# Reading a nanobody interface, change by change

Our target is a Cro/C1-type helix-turn-helix DNA-binding domain-containing protein from Eubacteriales: MKNKVISINDYGKVRITLKNVMDKQKISRNALARAINARFEVIDKWYNGNVEKIDADVLARICFVLECAPADIIHYEPTNNID

Our starting binder is a nanobody: EVQLVESGGGVVQPGGSLRLSCAASGFPIILNGMYWYRQAAGIERELIASIINRRNIYYVDSVKGRFTISRDNSENTMYLQMNSLRAEDTGLYYCAKPRSDGNPFILFPSPDDLVWGQGTLVTVSS

Let's look at the site. On the target, helices supply Gln25, the stretch from Ala31 to Ala35, and the hydrophobic run of Phe64, Val65 and Leu66. Loops add Lys26, Ile27, Asn37, Ala38 and Glu67. Numbering runs sequentially along each chain and follows no antibody scheme.

Every structure here is predicted, and every verdict on binding is computed from those structures rather than measured. We compare each mutant with the parent sequence, meaning the best design up to that point. At the outset, the nanobody has no reliable placement on the target, so we have no contacts to read.

## 1. I52F

We begin in the binder's CDR2, where I52F trades a branched side chain for an aromatic ring. Ile52 has no known partner. In silico, the mutant performs about as well as the parent sequence, which we keep. Its position on the target remains uncertain.

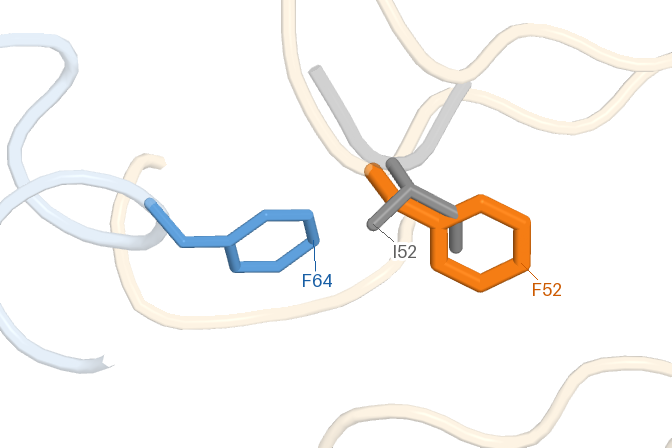
Here is I52F near target Phe64, with the old side chain in gray, the new one in orange and the target in blue. The close-ups each come from a single predicted structure, whose polar contacts are dashed; only those that persist from model to model count as bonds in the text.

## 2. P28T and L31I

Now to CDR1, where P28T brings in a small polar residue and L31I moves a side chain's branch point. Neither original residue has contacts we can trust. This mutant is expected to be a weaker binder. It also lacks a dependable pose, so we cannot say why, or which change is responsible.

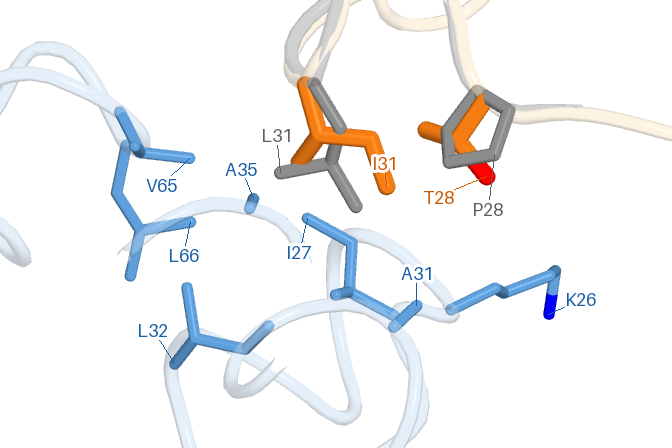
P28T and L31I appear with target Lys26, Ile27, Ala31, Leu32, Ala35, Val65 and Leu66.

## 3. N56S

N56S shortens a polar CDR2 residue whose contacts are likewise unknown. Predicted binding hardly moves. The nanobody still finds no settled position, and the parent sequence stays.

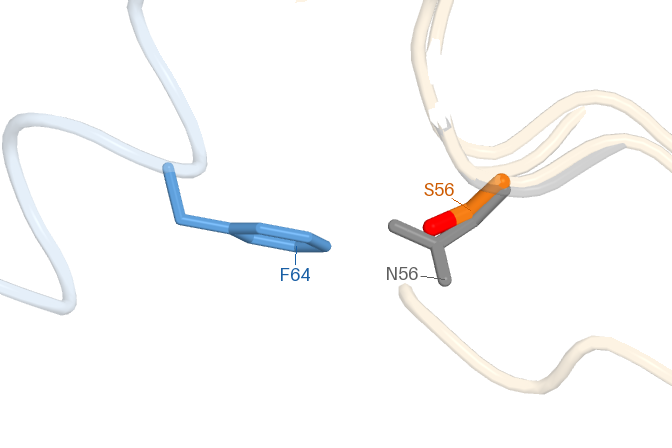
N56S is shown with target Phe64.

## 4. G33D and D101P

G33D puts an acid in place of a CDR1 glycine, while D101P replaces a CDR3 acid with proline. We have no partners to assign to either original residue. Together, the changes underperform in silico. Both restrict the backbone and might distort the loops, but without a credible pose that is only a guess.

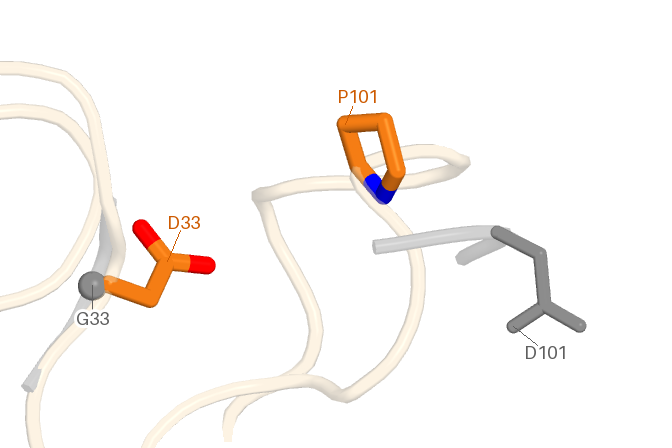
G33D and D101P are shown with the old binder laid onto the new pose, and no target residue near enough to draw.

## 5. I30F

With I30F we enlarge a hydrophobic CDR1 residue, again one without established contacts. The prediction is a weaker binder. The ring may be harder to accommodate than isoleucine, though the placement is too uncertain to tell.

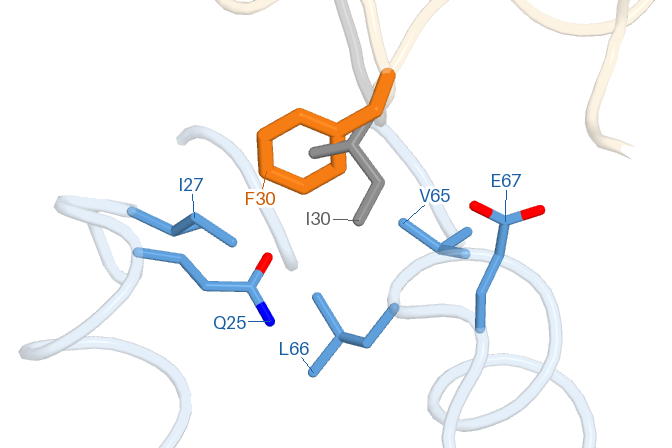
I30F is drawn with target Gln25, Ile27, Val65, Leu66 and Glu67.

## 6. P28L

P28L replaces the CDR1 proline, which has no assigned partner, with leucine. This mutant outperforms the starting design in silico and becomes our parent sequence.

We now have a pose to read, and in it binder Leu28 rests against target Ile27. Leucine probably supplies a hydrophobic contact that proline is too compact to make. Freeing the backbone may help as well, although threonine also removes the proline and that mutant, which includes L31I, loses ground.

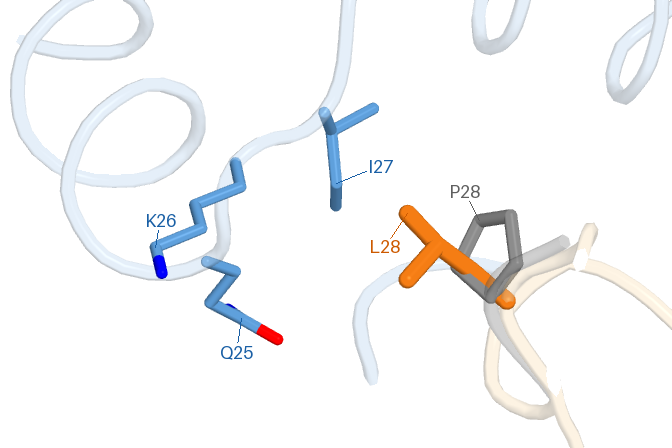
P28L appears beside target Gln25, Lys26 and Ile27.

## 7. N53Y and D101Y

N53Y and D101Y introduce two tyrosines. Binder Asn53, in CDR2, hydrogen bonds to the backbone of target Phe64 and lies against Glu67, whereas binder Asp101 has no lasting contact. We get what is expected to be a much weaker binder, and the defined pose disappears. Losing the asparagine's hydrogen bond is the natural suspect, but the two changes are not separated.

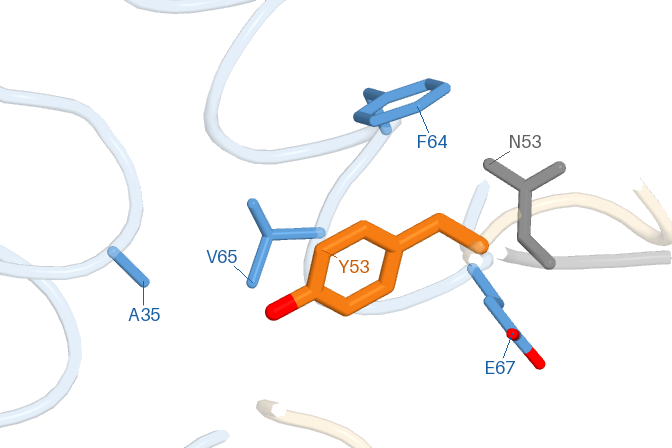
The N53Y change is shown with target Ala35, Phe64, Val65 and Glu67.

## 8. N53R

What about N53R alone? It puts a positive charge where binder Asn53 meets the target's Phe64 backbone and acidic Glu67. The mutant underperforms in silico and cannot be placed with confidence. An opposite charge is apparently not enough here, perhaps because the backbone hydrogen bond needs a side chain of asparagine's length.

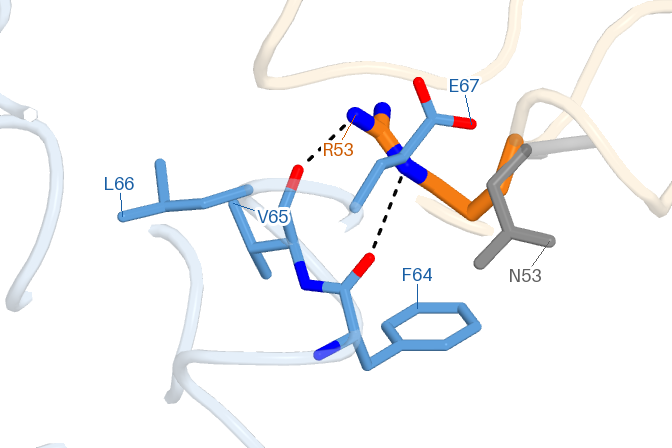
N53R is drawn alongside target Phe64, Val65, Leu66 and Glu67.

## 9. L31I and I52V

L31I reshapes the binder leucine that covers target Ala31 and Ala35, and I52V trims the isoleucine that leans on target Phe64. In silico, this pair underperforms badly, leaving no reliable pose. Small alanines let a partner come close to a helix, so exact shape may matter there. The shorter reach toward Phe64 could equally be at fault.

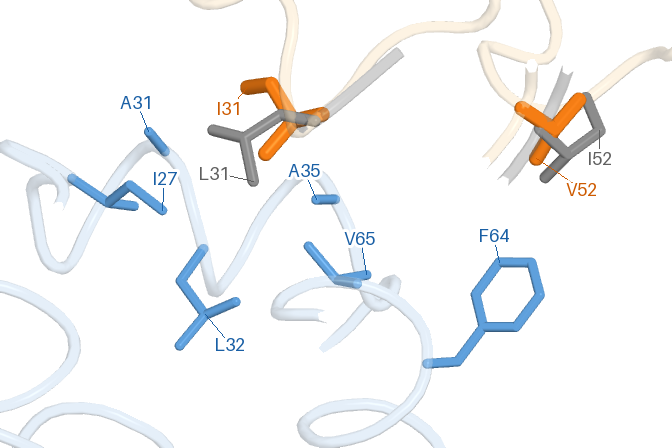
L31I and I52V appear with target Ile27, Ala31, Leu32, Ala35, Phe64 and Val65.

## 10. I52W and N53Y

I52W and N53Y set two aromatics side by side in CDR2. Both original residues contact target Phe64, and binder Asn53 also touches target Glu67. A far weaker binder is expected, with no clear position on the target. Crowding is plausible, and this mutant also gives up the asparagine's hydrogen bond, so we cannot single out the tryptophan.

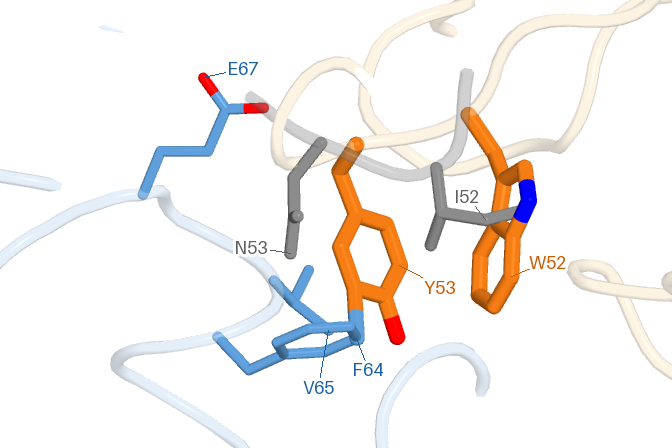
I52W and N53Y are shown with target Phe64, Val65 and Glu67.

## 11. I30P and R54E

I30P alters the CDR1 residue that sits against target Leu66. R54E reverses the charge of binder Arg54, which holds target Glu67 through a salt bridge and a hydrogen bond from its own backbone. The mutant underperforms by a wide margin in silico, and its pose is uncertain. Proline could bend CDR1, the new acid could repel Glu67, or both.

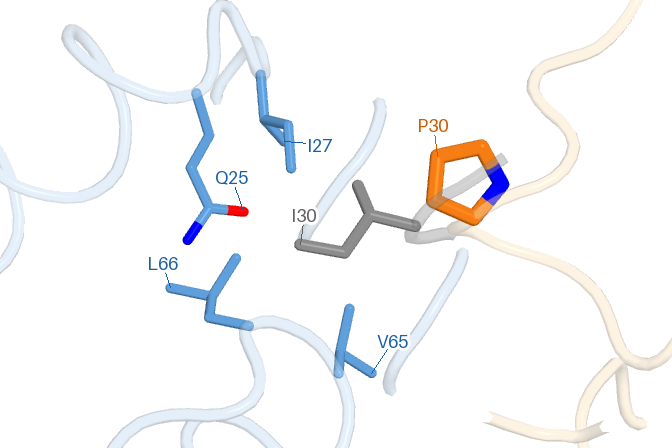
The I30P change is drawn with target Gln25, Ile27, Val65 and Leu66.

## 12. P104K

Over in CDR3, P104K replaces a proline that only grazes target Ala35. The computed outcome is a tie, so proline stays. Lysine brushes the same alanine just as lightly, which suggests that little depends on this side chain in the current pose.

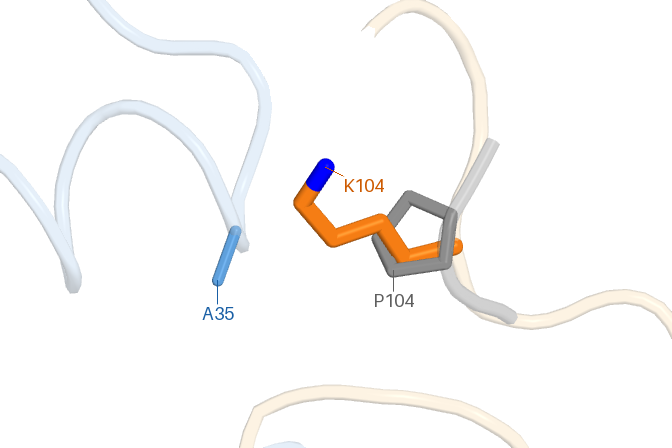
P104K appears next to target Ala35.

## 13. S100Q and D101Q

S100Q and D101Q put two glutamines into CDR3. Binder Ser100 makes glancing contact with target Arg34, and binder Asp101 has no steady partner. Expected binding is about the same, and neither change is carried forward. Binder Gln100 does hydrogen bond to Arg34 through its backbone, while Gln101 stays unengaged. Notice that a new contact need not bring a predicted gain.

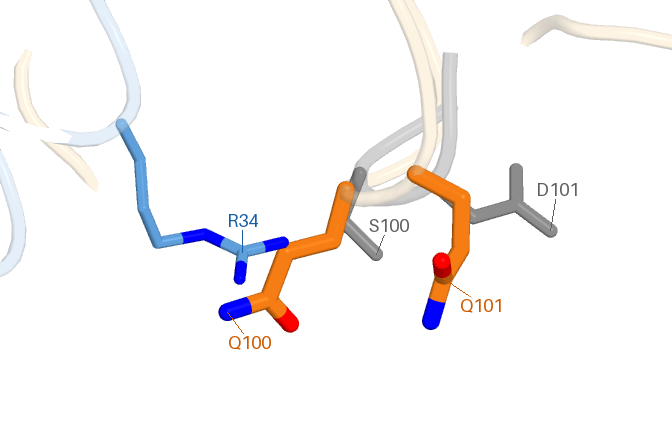
S100Q and D101Q are shown with target Arg34.

## 14. D112E

D112E lengthens a CDR3 acid that makes no persistent contact with the target. The mutant runs level with the parent sequence in silico, and we leave it behind. Glutamate finds no partner either, presumably because this part of the loop lies outside the interface.

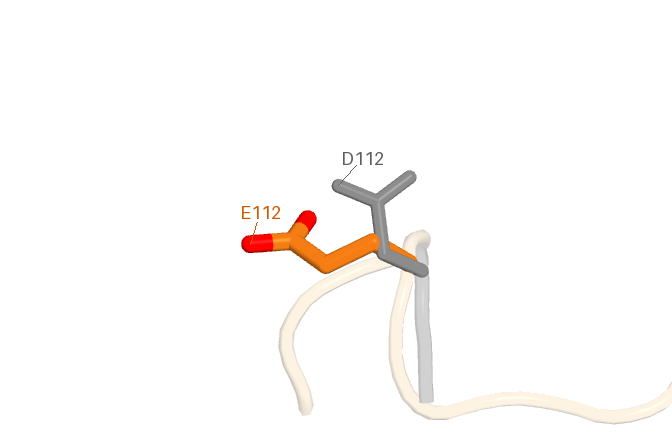
D112E is shown with no target residue close enough to draw.

## 15. L31D

L31D places a carboxylate where binder Leu31 meets target Ala31 and Ala35. This one is expected to be a far weaker binder, and no trustworthy pose survives. Here we can attribute the loss to position 31 alone. The likely reason is that alanine methyl groups offer a charge nothing in return for the water it must shed.

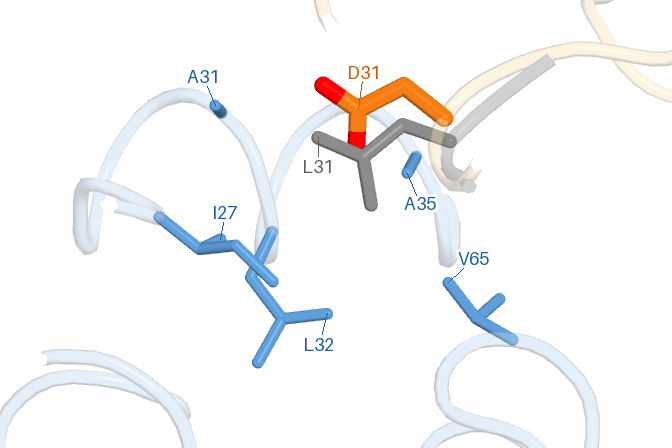
The L31D mutant is laid onto the earlier design's pose, with target Ile27, Ala31, Leu32, Ala35 and Val65.

## 16. G102W

G102W swaps the smallest residue for the largest, at a CDR3 position with no stable target contact. The mutant strongly outperforms the parent sequence in silico and takes its place, so we now carry P28L and G102W.

Binder Trp102 lies against target Arg34 and Asn37, and its neighbors join in. Binder Asp101 now touches Arg34 and forms a salt bridge with it, while binder Asn103 makes a backbone-to-backbone hydrogen bond with the same arginine. A broad indole ring suits the flat ends of arginine and asparagine side chains. Replacing a flexible glycine may also steady the loop, which would explain how one change recruits the residues on either side.

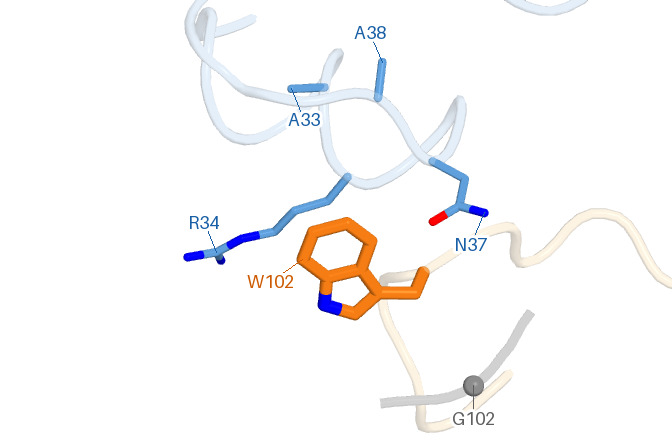
G102W is shown with the old binder laid onto the new pose, near target Ala33, Arg34, Asn37 and Ala38.

## 17. N53D

N53D turns an amide into an acid of nearly the same shape. Binder Asn53 currently touches target Phe64 and Glu67 and hydrogen bonds to the Phe64 backbone. The result is expected to be a much weaker binder.

Asp53 still touches target Glu67, but that now brings two negative charges together, and the hydrogen bond is gone. Asparagine can donate a hydrogen bond, and charged aspartate cannot. Taken with the arginine and tyrosine mutants, this points to a need for a compact, neutral donor.

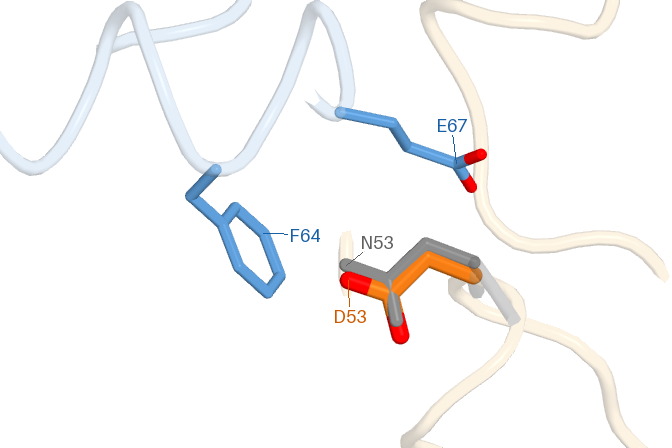
N53D appears with target Phe64 and Glu67.

## 18. I30W

I30W puts an indole where binder Ile30 nestles against target Leu66. The mutant underperforms heavily in silico and loses its defined placement. Since phenylalanine also loses ground at this position, we can infer that the space suits an aliphatic side chain better than a bulky ring.

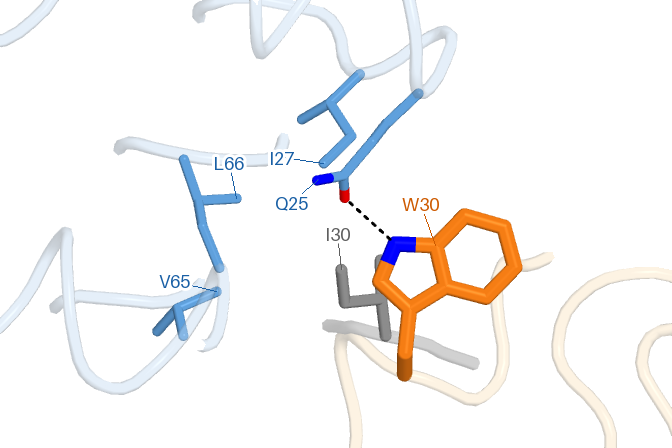
I30W is drawn with target Gln25, Ile27, Val65 and Leu66.

## 19. I52F and R54S

I52F returns, this time with R54S. Binder Ile52 rests on target Phe64, and binder Arg54 makes its salt bridge and backbone hydrogen bond with target Glu67. The mutant is expected to be a stronger binder, and both changes are kept.

Binder Ser54 retains the backbone bond and replaces the salt bridge with a side-chain hydrogen bond to Glu67, while Phe52 only skims target Phe64. A short serine may cost less to hold in place than a flexible arginine, but the contacts do not clearly explain the gain. I52F alone is neutral in the starting design, a different background with no reliable pose, so the credit stays with the pair.

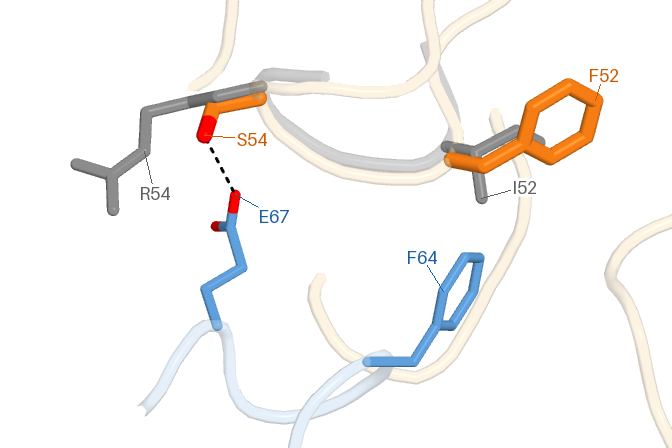
I52F and R54S are shown with target Phe64 and Glu67.

## What this target wants from a binder

The best design in the series carries P28L, I52F, R54S and G102W. It has a confidently predicted interface and far outperforms the starting design in silico.

Here is its sequence: EVQLVESGGGVVQPGGSLRLSCAASGFLIILNGMYWYRQAAGIERELIASIFNSRNIYYVDSVKGRFTISRDNSENTMYLQMNSLRAEDTGLYYCAKPRSDWNPFILFPSPDDLVWGQGTLVTVSS

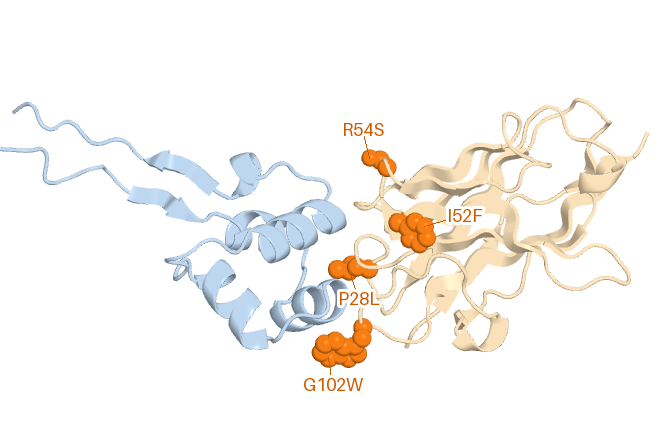
The whole final complex shows the target in pale blue and the binder in pale orange, with side chains that differ from the start as orange spheres.

So what do the predictions favor? In CDR1, they favor aliphatic side chains over the target's hydrophobic surface. Binder Leu28 meets target Ile27, Ile30 meets target Leu66, and Leu31 covers target Ile27, Ala31 and Ala35.

In CDR2, they favor short polar groups, above all Asn53 for its hydrogen bond to the target's Phe64 backbone. Binder Ser54, favored together with Phe52, hydrogen bonds to target Glu67, and the binder's framework Arg71 supplies a salt bridge to that same acid.

In CDR3, they favor a large aromatic at position 102 against target Arg34 and Asn37, with binder Asp101 and the Asn103 backbone also holding the arginine. Binder Pro104 and Phe105 rest on target Ala35, and Phe105 extends to target Phe64 and Val65. Binder positions 56, 100, 104 and 112 tolerate the substitutions we see here.

The predictions disfavor aromatic bulk at binder position 30, an acid at 31, and every tested replacement of Asn53. An acid at 54 is suspect too, though it appears only alongside another change. The binder they prefer fits aliphatic side chains closely to the hydrophobic patch, offers a neutral donor to the Phe64 backbone, and sets an aromatic ring and an acid against the target's Arg34.